Mutating a nanobody against a salmonid CARD protein

The target is a CARD domain-containing protein from Salmonidae, possibly just one domain of it: LPGCSRELTDFKKYKHFVDHHRTALIDRVSQVEPLLDRLLERGIIIQNAYSEVRANRTNQKKMRELFDGPLKACGPKGKDIFLDILMDLEPFLISDLKGE

The starting nanobody, numbered sequentially rather than by an antibody scheme: QVQLQESGGGLVQAGGSLRLSCAASGITVSSYAAAWYRQTPGKQRERIAIILSSGKAYYVDSVKGRFTISRDDAKNTMYLQMNSLIPEDTAVYYCNLFDLYYVDGGNFWGRGTQVTVSS

Computed backbone of the complex, before any changes:
Amino acid sequence: LPGCSRELTDFKKYKHFVDHHRTALIDRVSQVEPLLDRLLERGIIIQNAYSEVRANRTNQKKMRELFDGPLKACGPKGKDIFLDILMDLEPFLISDLKGE
Amino acid sequence: QVQLQESGGGLVQAGGSLRLSCAASGITVSSYAAAWYRQTPGKQRERIAIILSSGKAYYVDSVKGRFTISRDDAKNTMYLQMNSLIPEDTAVYYCNLFDLYYVDGGNFWGRGTQVTVSS
């Protein structure tokens, strides 16, 4: 594509925020159900993935399955939207992690 | 070379208003998330407002309803409108441009501008 040499990304995007902070997000995101609802609404995950993630008993297991499944497959734009939703739901968590 | 230059600080009486500006050169403001931080002596910088490249803004509770972050893409400048100022708002204010989505995508700071709110 003509845009593959964008100076803002040099050669390849560095590690995405959500991938870099996987462990902290799994451990600390508390509003997992609203997050899943928003991801479904935005088309980032499909209904069967939504149902499978929700079947887990704990927030940590839900987040882990989300990361290992649909989020892994969604590409950079999907991860951007995922982080936008987290900013809406848990802005202090996200800003704390960005400041680290 | 990337440079961020804050302006608009100064002395103001409690209840007053100030508008801080952060003019950018060597970088396009609209390509980044932007934030205002403040710092009092002996304390860590506090992030008080963020505006995303989409235009959506977030605030800490202590300034919500009183401060507004914005940007003017044509002027390559972001702003912090500060209303209903109180002495606790006294601090050095810093503008910051950063890549929200990528860890190594850029993180740039201004030199800071002093805001002093007298009672």
């Amino acid at each position: 594509l003509p845009g593959c040499s964008r100076e803002l990304t040099d050669f390849k995007k560095y590690k995405h925020f959500v991938d870099h902070h996987r462990t902290a997000l799994i451990d600390r995101v508390s509003q997992v159900e609203p997050l899943l609802d928003r991801l479904l609404e935005r088309g980032i995950i499909i209904q069967n993935a939504y149902s499978e993630v929700r079947a887990n008993r704990t927030n940590q297991k839900k987040m882990r399955e989300l990361f290992d499944g649909p989020l892994k497959a969604c590409g950079p734009k999907g991860k951007d939207i995922f982080l936008d939703i987290l900013m809406d739901l848990e802005p202090f968590l996200i800003s704390d992690l960005k400041g680290e | 070379q990337v440079q961020l230059q804050e302006s608009g600080g100064g002395l103001v009486q409690a209840g007053g208003s100030l508008r801080l500006s952060c003019a950018a050169s060597g970088i396009t403001v609209s390509s980044y998330a932007a934030a205002w931080y403040r710092q009092t002596p002996g304390k860590q910088r506090e992030r008080i407002a963020i505006i995303l490249s989409s235009g959506k803004a977030y605030y800490v509770d202590s300034v919500k309803g009183r401060f507004t972050i914005s940007r003017d893409d044509a002027k390559n400048t972001m702003y912090l409108q500060m209303n209903s100022l109180i002495p606790e708002d006294t601090a050095v204010y810093y503008c910051n441009l950063f890549d929200l989505y990528y860890v190594d995508g850029g993180n740039f700071w201004g030199r800071g501008t002093q805001v002093t709110v007298s009672s």

All structures and effects on binding described here are computed predictions, not laboratory measurements.

Problem. In the starting nanobody, Y58 in CDR2 lies against target M87 and D88 and hydrogen-bonds to D88, while L100 in CDR3 rests on target L83 and M87. What does Y58T/L100R do?

Solution. The predicted effect is negative, and no reliable complex emerges. Losing a ring and putting a charge against nonpolar side chains could both hurt, but this variant cannot separate them. The starting design remains the parent, the best so far and the basis for the next variant.

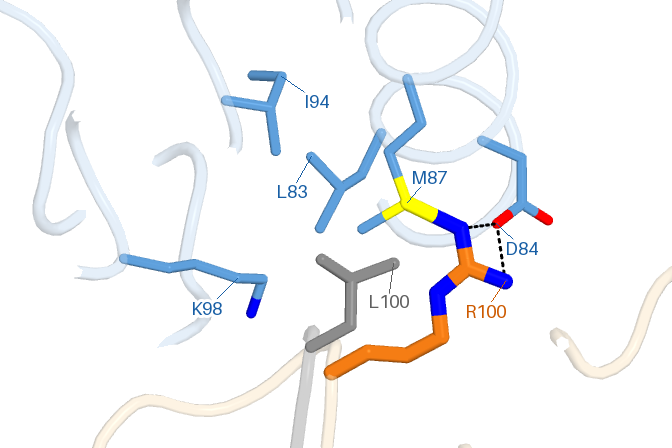
L100R near target L83, M87 and I94, with the old side chain gray, the new one orange and target residues blue. Dashes in these pictures mark polar contacts in a single prediction; the text follows the consensus of the predictions, so the two can differ.

Problem. Suppose only the binder's Y58 changes, at its contact with target M87 and D88. How does Y58N fare?

Solution. It is computed to be unfavorable, with no dependable pose. Asparagine can form hydrogen bonds but probably covers too little of the target helix.

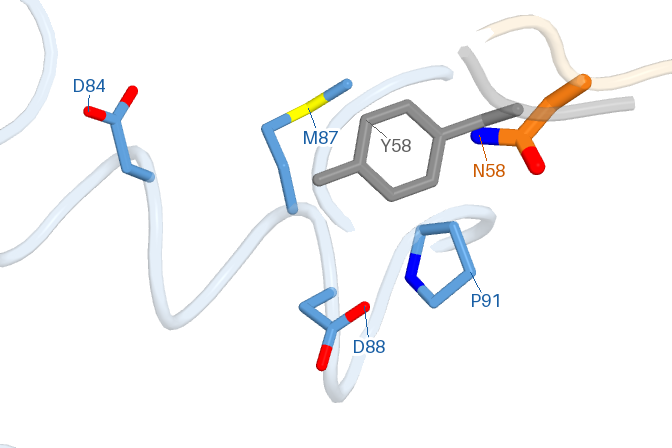
Y58N near target M87, D88 and P91.

Problem. S31 in CDR1 has no persistent contact with the target. Does S31T matter?

Solution. It is predicted to be tolerated, with essentially no change. T31 makes no lasting contact either, and small rearrangements elsewhere bring no net gain, so the parent stays.

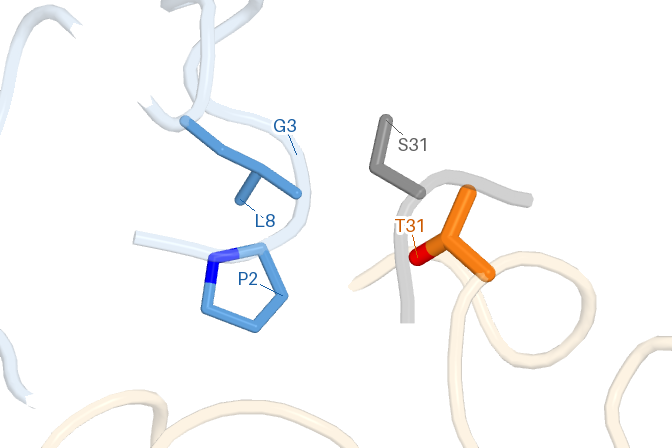
S31T with target P2, G3 and L8.

Problem. In CDR3, Y102 lies along target Y14, K15 and H16, its backbone hydrogen-bonded to target K98, and D104 touches target Y14. What follows from Y102I/D104G?

Solution. The modelled interaction gets weaker, and the binder's placement becomes uncertain. Lost aromatic surface or a floppier loop could be responsible; neither mutation is tried alone.

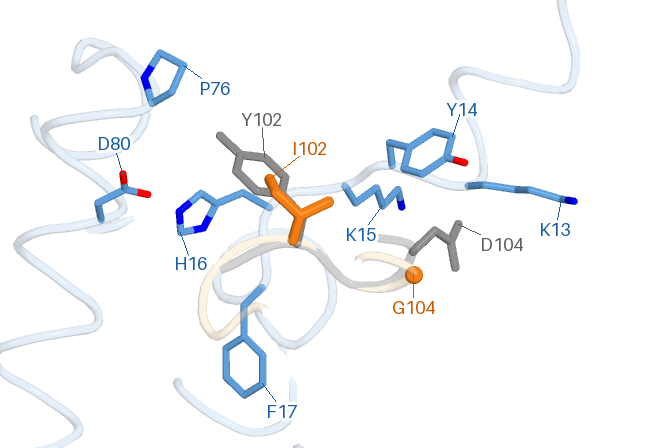
Y102I/D104G near target Y14, K15 and H16.

Problem. Y101 in CDR3 sits against target H16, D80, L83 and D84, hydrogen-bonds to D84, and pairs backbone to backbone with target F17. What is the effect of Y101F?

Solution. It is predicted to be severely damaging, leaving no trustworthy pose. Only the hydroxyl is removed, which suggests that its hydrogen bond to the D84 carboxylate is central.

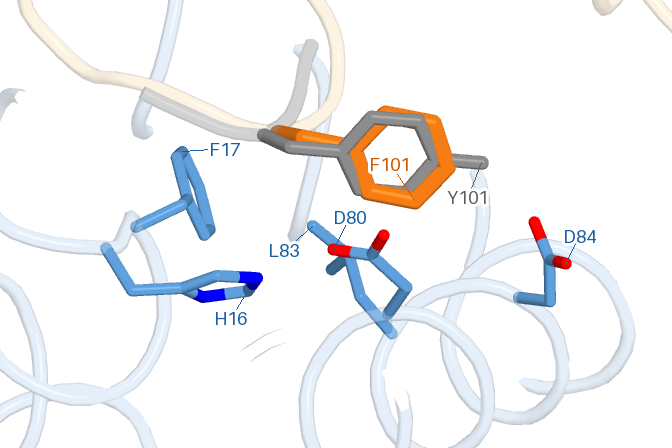
Y101F among target H16, D80, L83 and D84.

Problem. Methionine offers a long nonpolar chain where the binder's Y58 meets target M87 and D88. How does Y58M compare with the parent?

Solution. It is expected to reduce affinity. M58 only grazes M87, and framework residues R47 and V60 lose their packing on target S95 and F92, although binder Y102 gains target R6. A slender, flexible chain may brace this edge poorly.

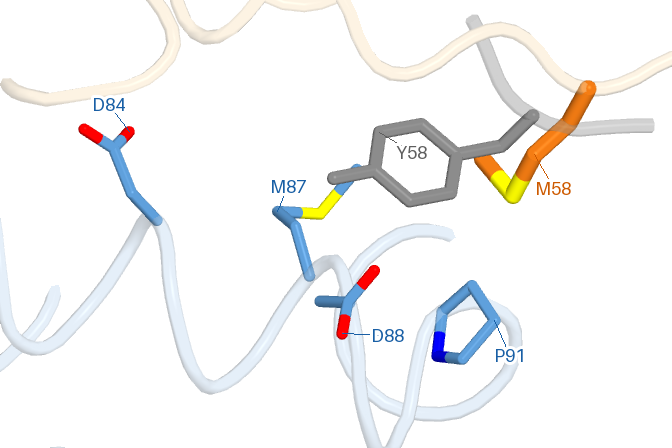
Y58M near target M87, D88 and P91.

Problem. Y101W puts a larger ring system where the binder's tyrosine contacts target H16, D80, L83 and D84. What happens?

Solution. The computed effect is strongly unfavorable, and no clear binding mode remains. Tryptophan has a hydrogen-bond donor, but its shape probably prevents it from meeting D84 as tyrosine does.

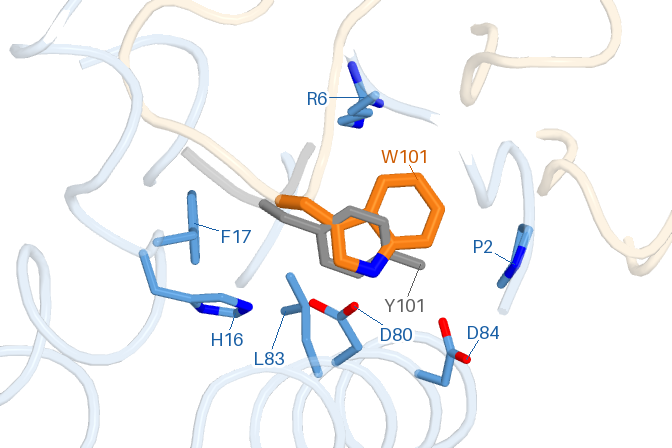
Y101W among target H16, D80, L83 and D84.

Problem. Binder Y101 bonds to target D84, and its neighbor Y102 lines target Y14 to H16. What comes of exchanging both for smaller polar residues in Y101S/Y102Q?

Solution. The modelled interaction gets much weaker, with no settled pose. Serine's hydroxyl is probably too close to the backbone to reach D84, though Y102Q may share the blame.

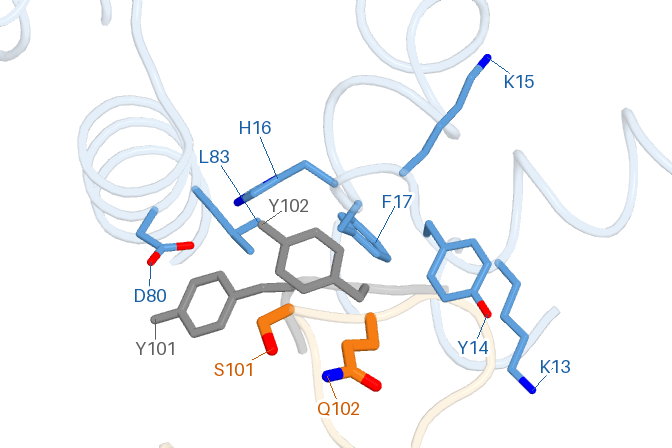
Y101S/Y102Q near target K15, H16, D80 and L83.

Problem. In CDR2, L52 has no regular target contact, while Y58 touches target M87 and hydrogen-bonds to D88. What does L52V/Y58F do?

Solution. The predicted effect is positive, and this variant becomes the parent. F58 gives up the hydrogen bond but spreads over target M87, D88, P91 and F92. V52 brushes M87, and binder I50 gains F92. Broader nonpolar packing plausibly outweighs the lost bond, although neither mutation can be credited alone.

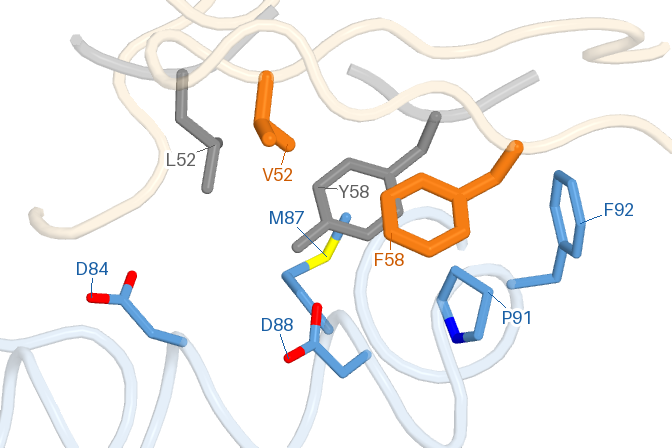
L52V/Y58F near target M87, D88, P91 and F92.

Problem. I50 in CDR2 now rests on target M87 and F92. What is the result of trimming one carbon with I50V?

Solution. Affinity is expected to fall sharply. V50 keeps no stable contact, the binder shifts, and its V60 loses F92. Isoleucine's extra reach seems necessary to seat the nanobody on this nonpolar patch.

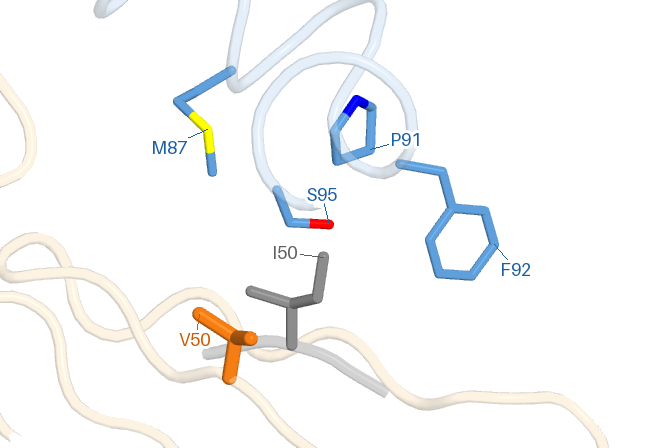
I50V near target M87, P91 and F92.

Problem. Binder L100 contacts target L83 and M87. Does its isomer behave differently in L100I?

Solution. Yes, it is computed to be favorable and is carried forward. I100 keeps both contacts and adds target I94, so its branching probably suits this hydrophobic site better. Elsewhere, binder S54 gains a hydrogen bond to target D88, while binder K56 loses its salt bridge to that aspartate.

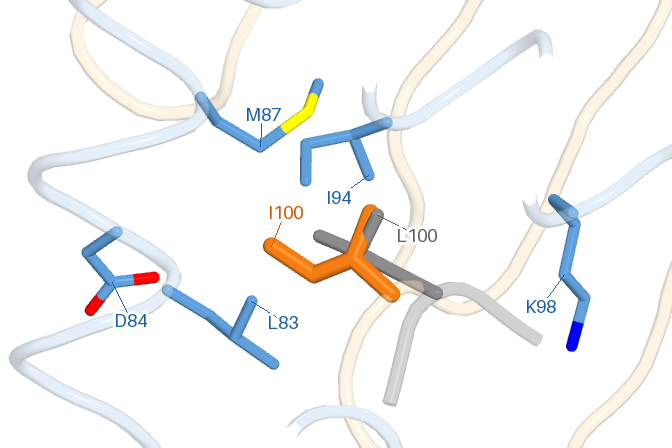
L100I among target L83, M87 and I94.

Problem. In the new parent, F58 covers target P91 and F92. How does F58L fare?

Solution. Modelled affinity is about the same, and F58 stays. Leucine touches the same residues, suggesting that compact hydrophobic bulk matters here more than aromaticity.

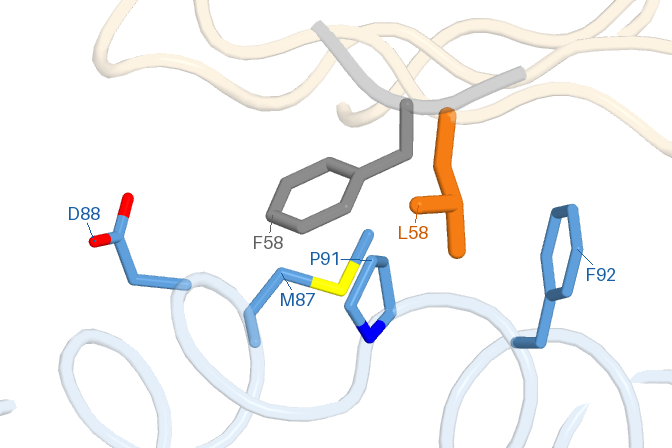
F58L near target P91 and F92.

Problem. The binder's F98 in CDR3 lies against the target's S95 and K98. What happens when F98D places an acid near that lysine?

Solution. It is predicted to be highly damaging, and the complex cannot be placed with confidence. Any charge attraction apparently fails to replace the ring's packing.

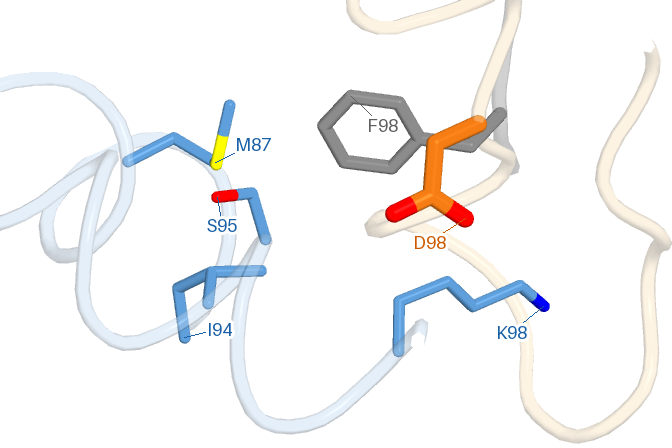
F98D, overlaid on the parent's pose, near target S95 and K98.

Problem. Binder V52 now leans on target M87. What is the effect of making it small and polar with V52S?

Solution. It is expected to enhance affinity, giving a new parent. S52 trades the M87 contact for a hydrogen bond to target D88. An exposed carboxylate likely favors a donor over a hydrocarbon neighbor.

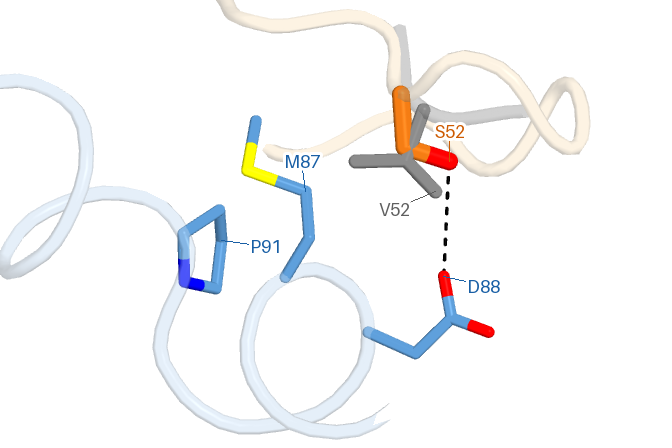
V52S beside target M87 and D88.

Problem. Binder S52 hydrogen-bonds to target D88. What does S52L, which restores the starting residue, do in this parent?

Solution. The predicted effect is strongly negative. L52 touches M87 but cannot bond to D88. Binder I50 also comes off target P91 and F92, and framework Y37 loses its hydrogen bond to target S95, so leucine's bulk may disturb its neighbors.

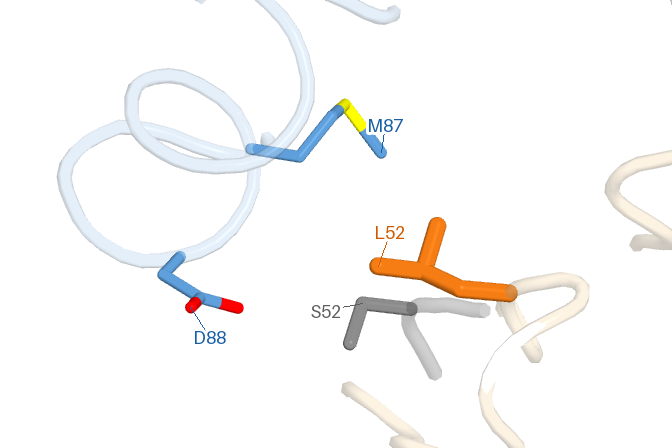
S52L beside target M87 and D88.

Problem. Binder I100 contacts target L83, M87 and I94. Binder V103 touches target K15 and H20, with backbone hydrogen bonds to target K15 and K98. How does I100M/V103W fare?

Solution. It is computed to be very unfavorable. M100 loses I94, and W103 reaches target K12 but drops the backbone pairing with K15. Binder G106 also loses its bond to target K98. These losses may outweigh the new contacts, but the mutations cannot be judged separately.

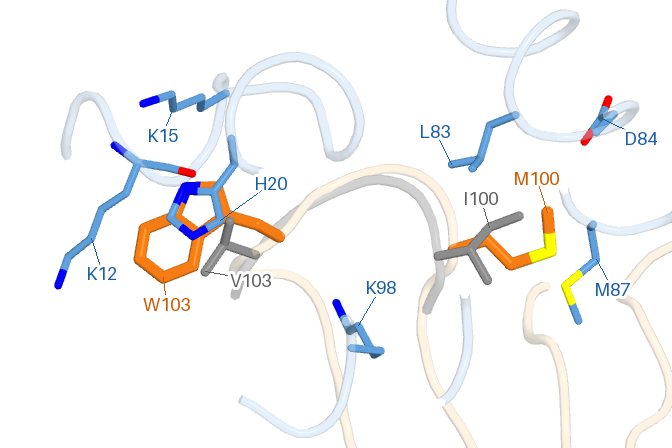
I100M/V103W near target K12, K15, H20, L83 and M87.

Problem. What if S52N puts an amide in place of the binder hydroxyl that bonds to target D88?

Solution. The change is predicted to be tolerated but no better, so S52 stays. N52 keeps the hydrogen bond and also touches M87, consistent with this position favoring a small donor.

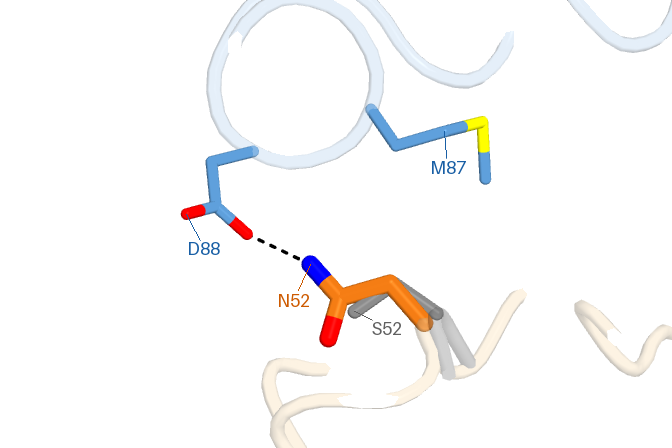
S52N beside target M87 and D88.

Problem. Binder Y101 still lies on target D80, L83 and D84 and hydrogen-bonds to D84, with backbone bonds to target H16 and F17. What does Y101M do?

Solution. The modelled interaction becomes far weaker, with no convincing pose. Methionine has neither ring nor hydroxyl, and nonpolar contact alone appears insufficient.

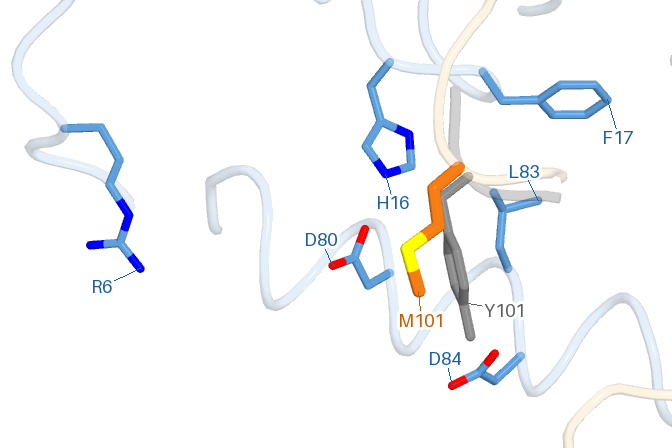
Y101M among target H16, D80, L83 and D84.

Problem. Y101E puts a carboxylate where the binder's tyrosine meets target D80, L83 and D84. What is the outcome?

Solution. It is expected to reduce affinity greatly, and the docking is again uncertain. Glutamate cannot ordinarily donate a hydrogen bond to D84 and probably repels both aspartates.

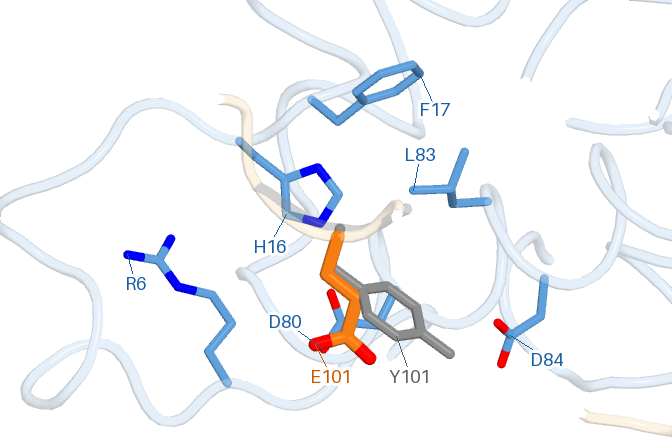
Y101E among target D80, L83 and D84.

The best design carries L52S/Y58F/L100I. It has a confidently modelled interface and is predicted to bind far better than the start: QVQLQESGGGLVQAGGSLRLSCAASGITVSSYAAAWYRQTPGKQRERIAIISSSGKAFYVDSVKGRFTISRDDAKNTMYLQMNSLIPEDTAVYYCNLFDIYYVDGGNFWGRGTQVTVSS

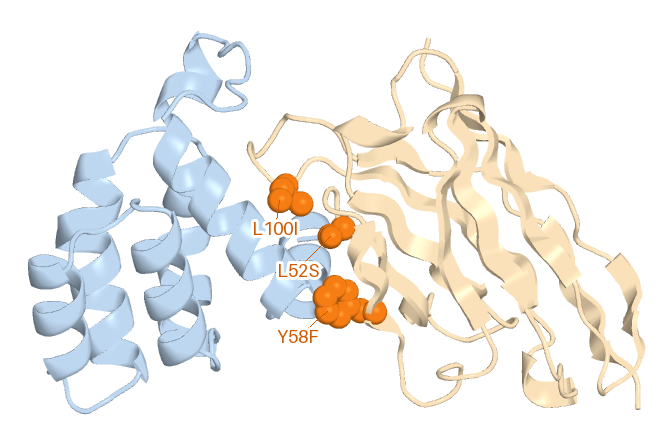
The final complex, with the target pale blue, the binder pale orange and side chains that differ from the start as orange spheres.

Against this target, the predictions favor a tyrosine at binder position 101, lying on target D80 and L83 and bonding to D84; every replacement tried is computed to be highly damaging. Around it, the CDR3 backbone bonds to target K15, H16, F17 and K98. Y102, V103 and D104 are safest left alone, although they are only changed in combinations.

The target's nonpolar surface of L83, M87, P91, F92 and I94 favors well-fitted hydrophobic side chains on the binder: isoleucine at 50 and 100, phenylalanine or leucine at 58, and phenylalanine at 98. Target D88 favors a small donor at binder position 52, serine or asparagine, alongside S54. Framework Y37 and R47 add hydrogen bonds to target S95, and R47 forms a salt bridge with target D96, though neither is tested by mutation. The predictions argue against acids at binder positions 98 and 101, valine at 50, leucine at 52, and short polar or slender flexible side chains at 58.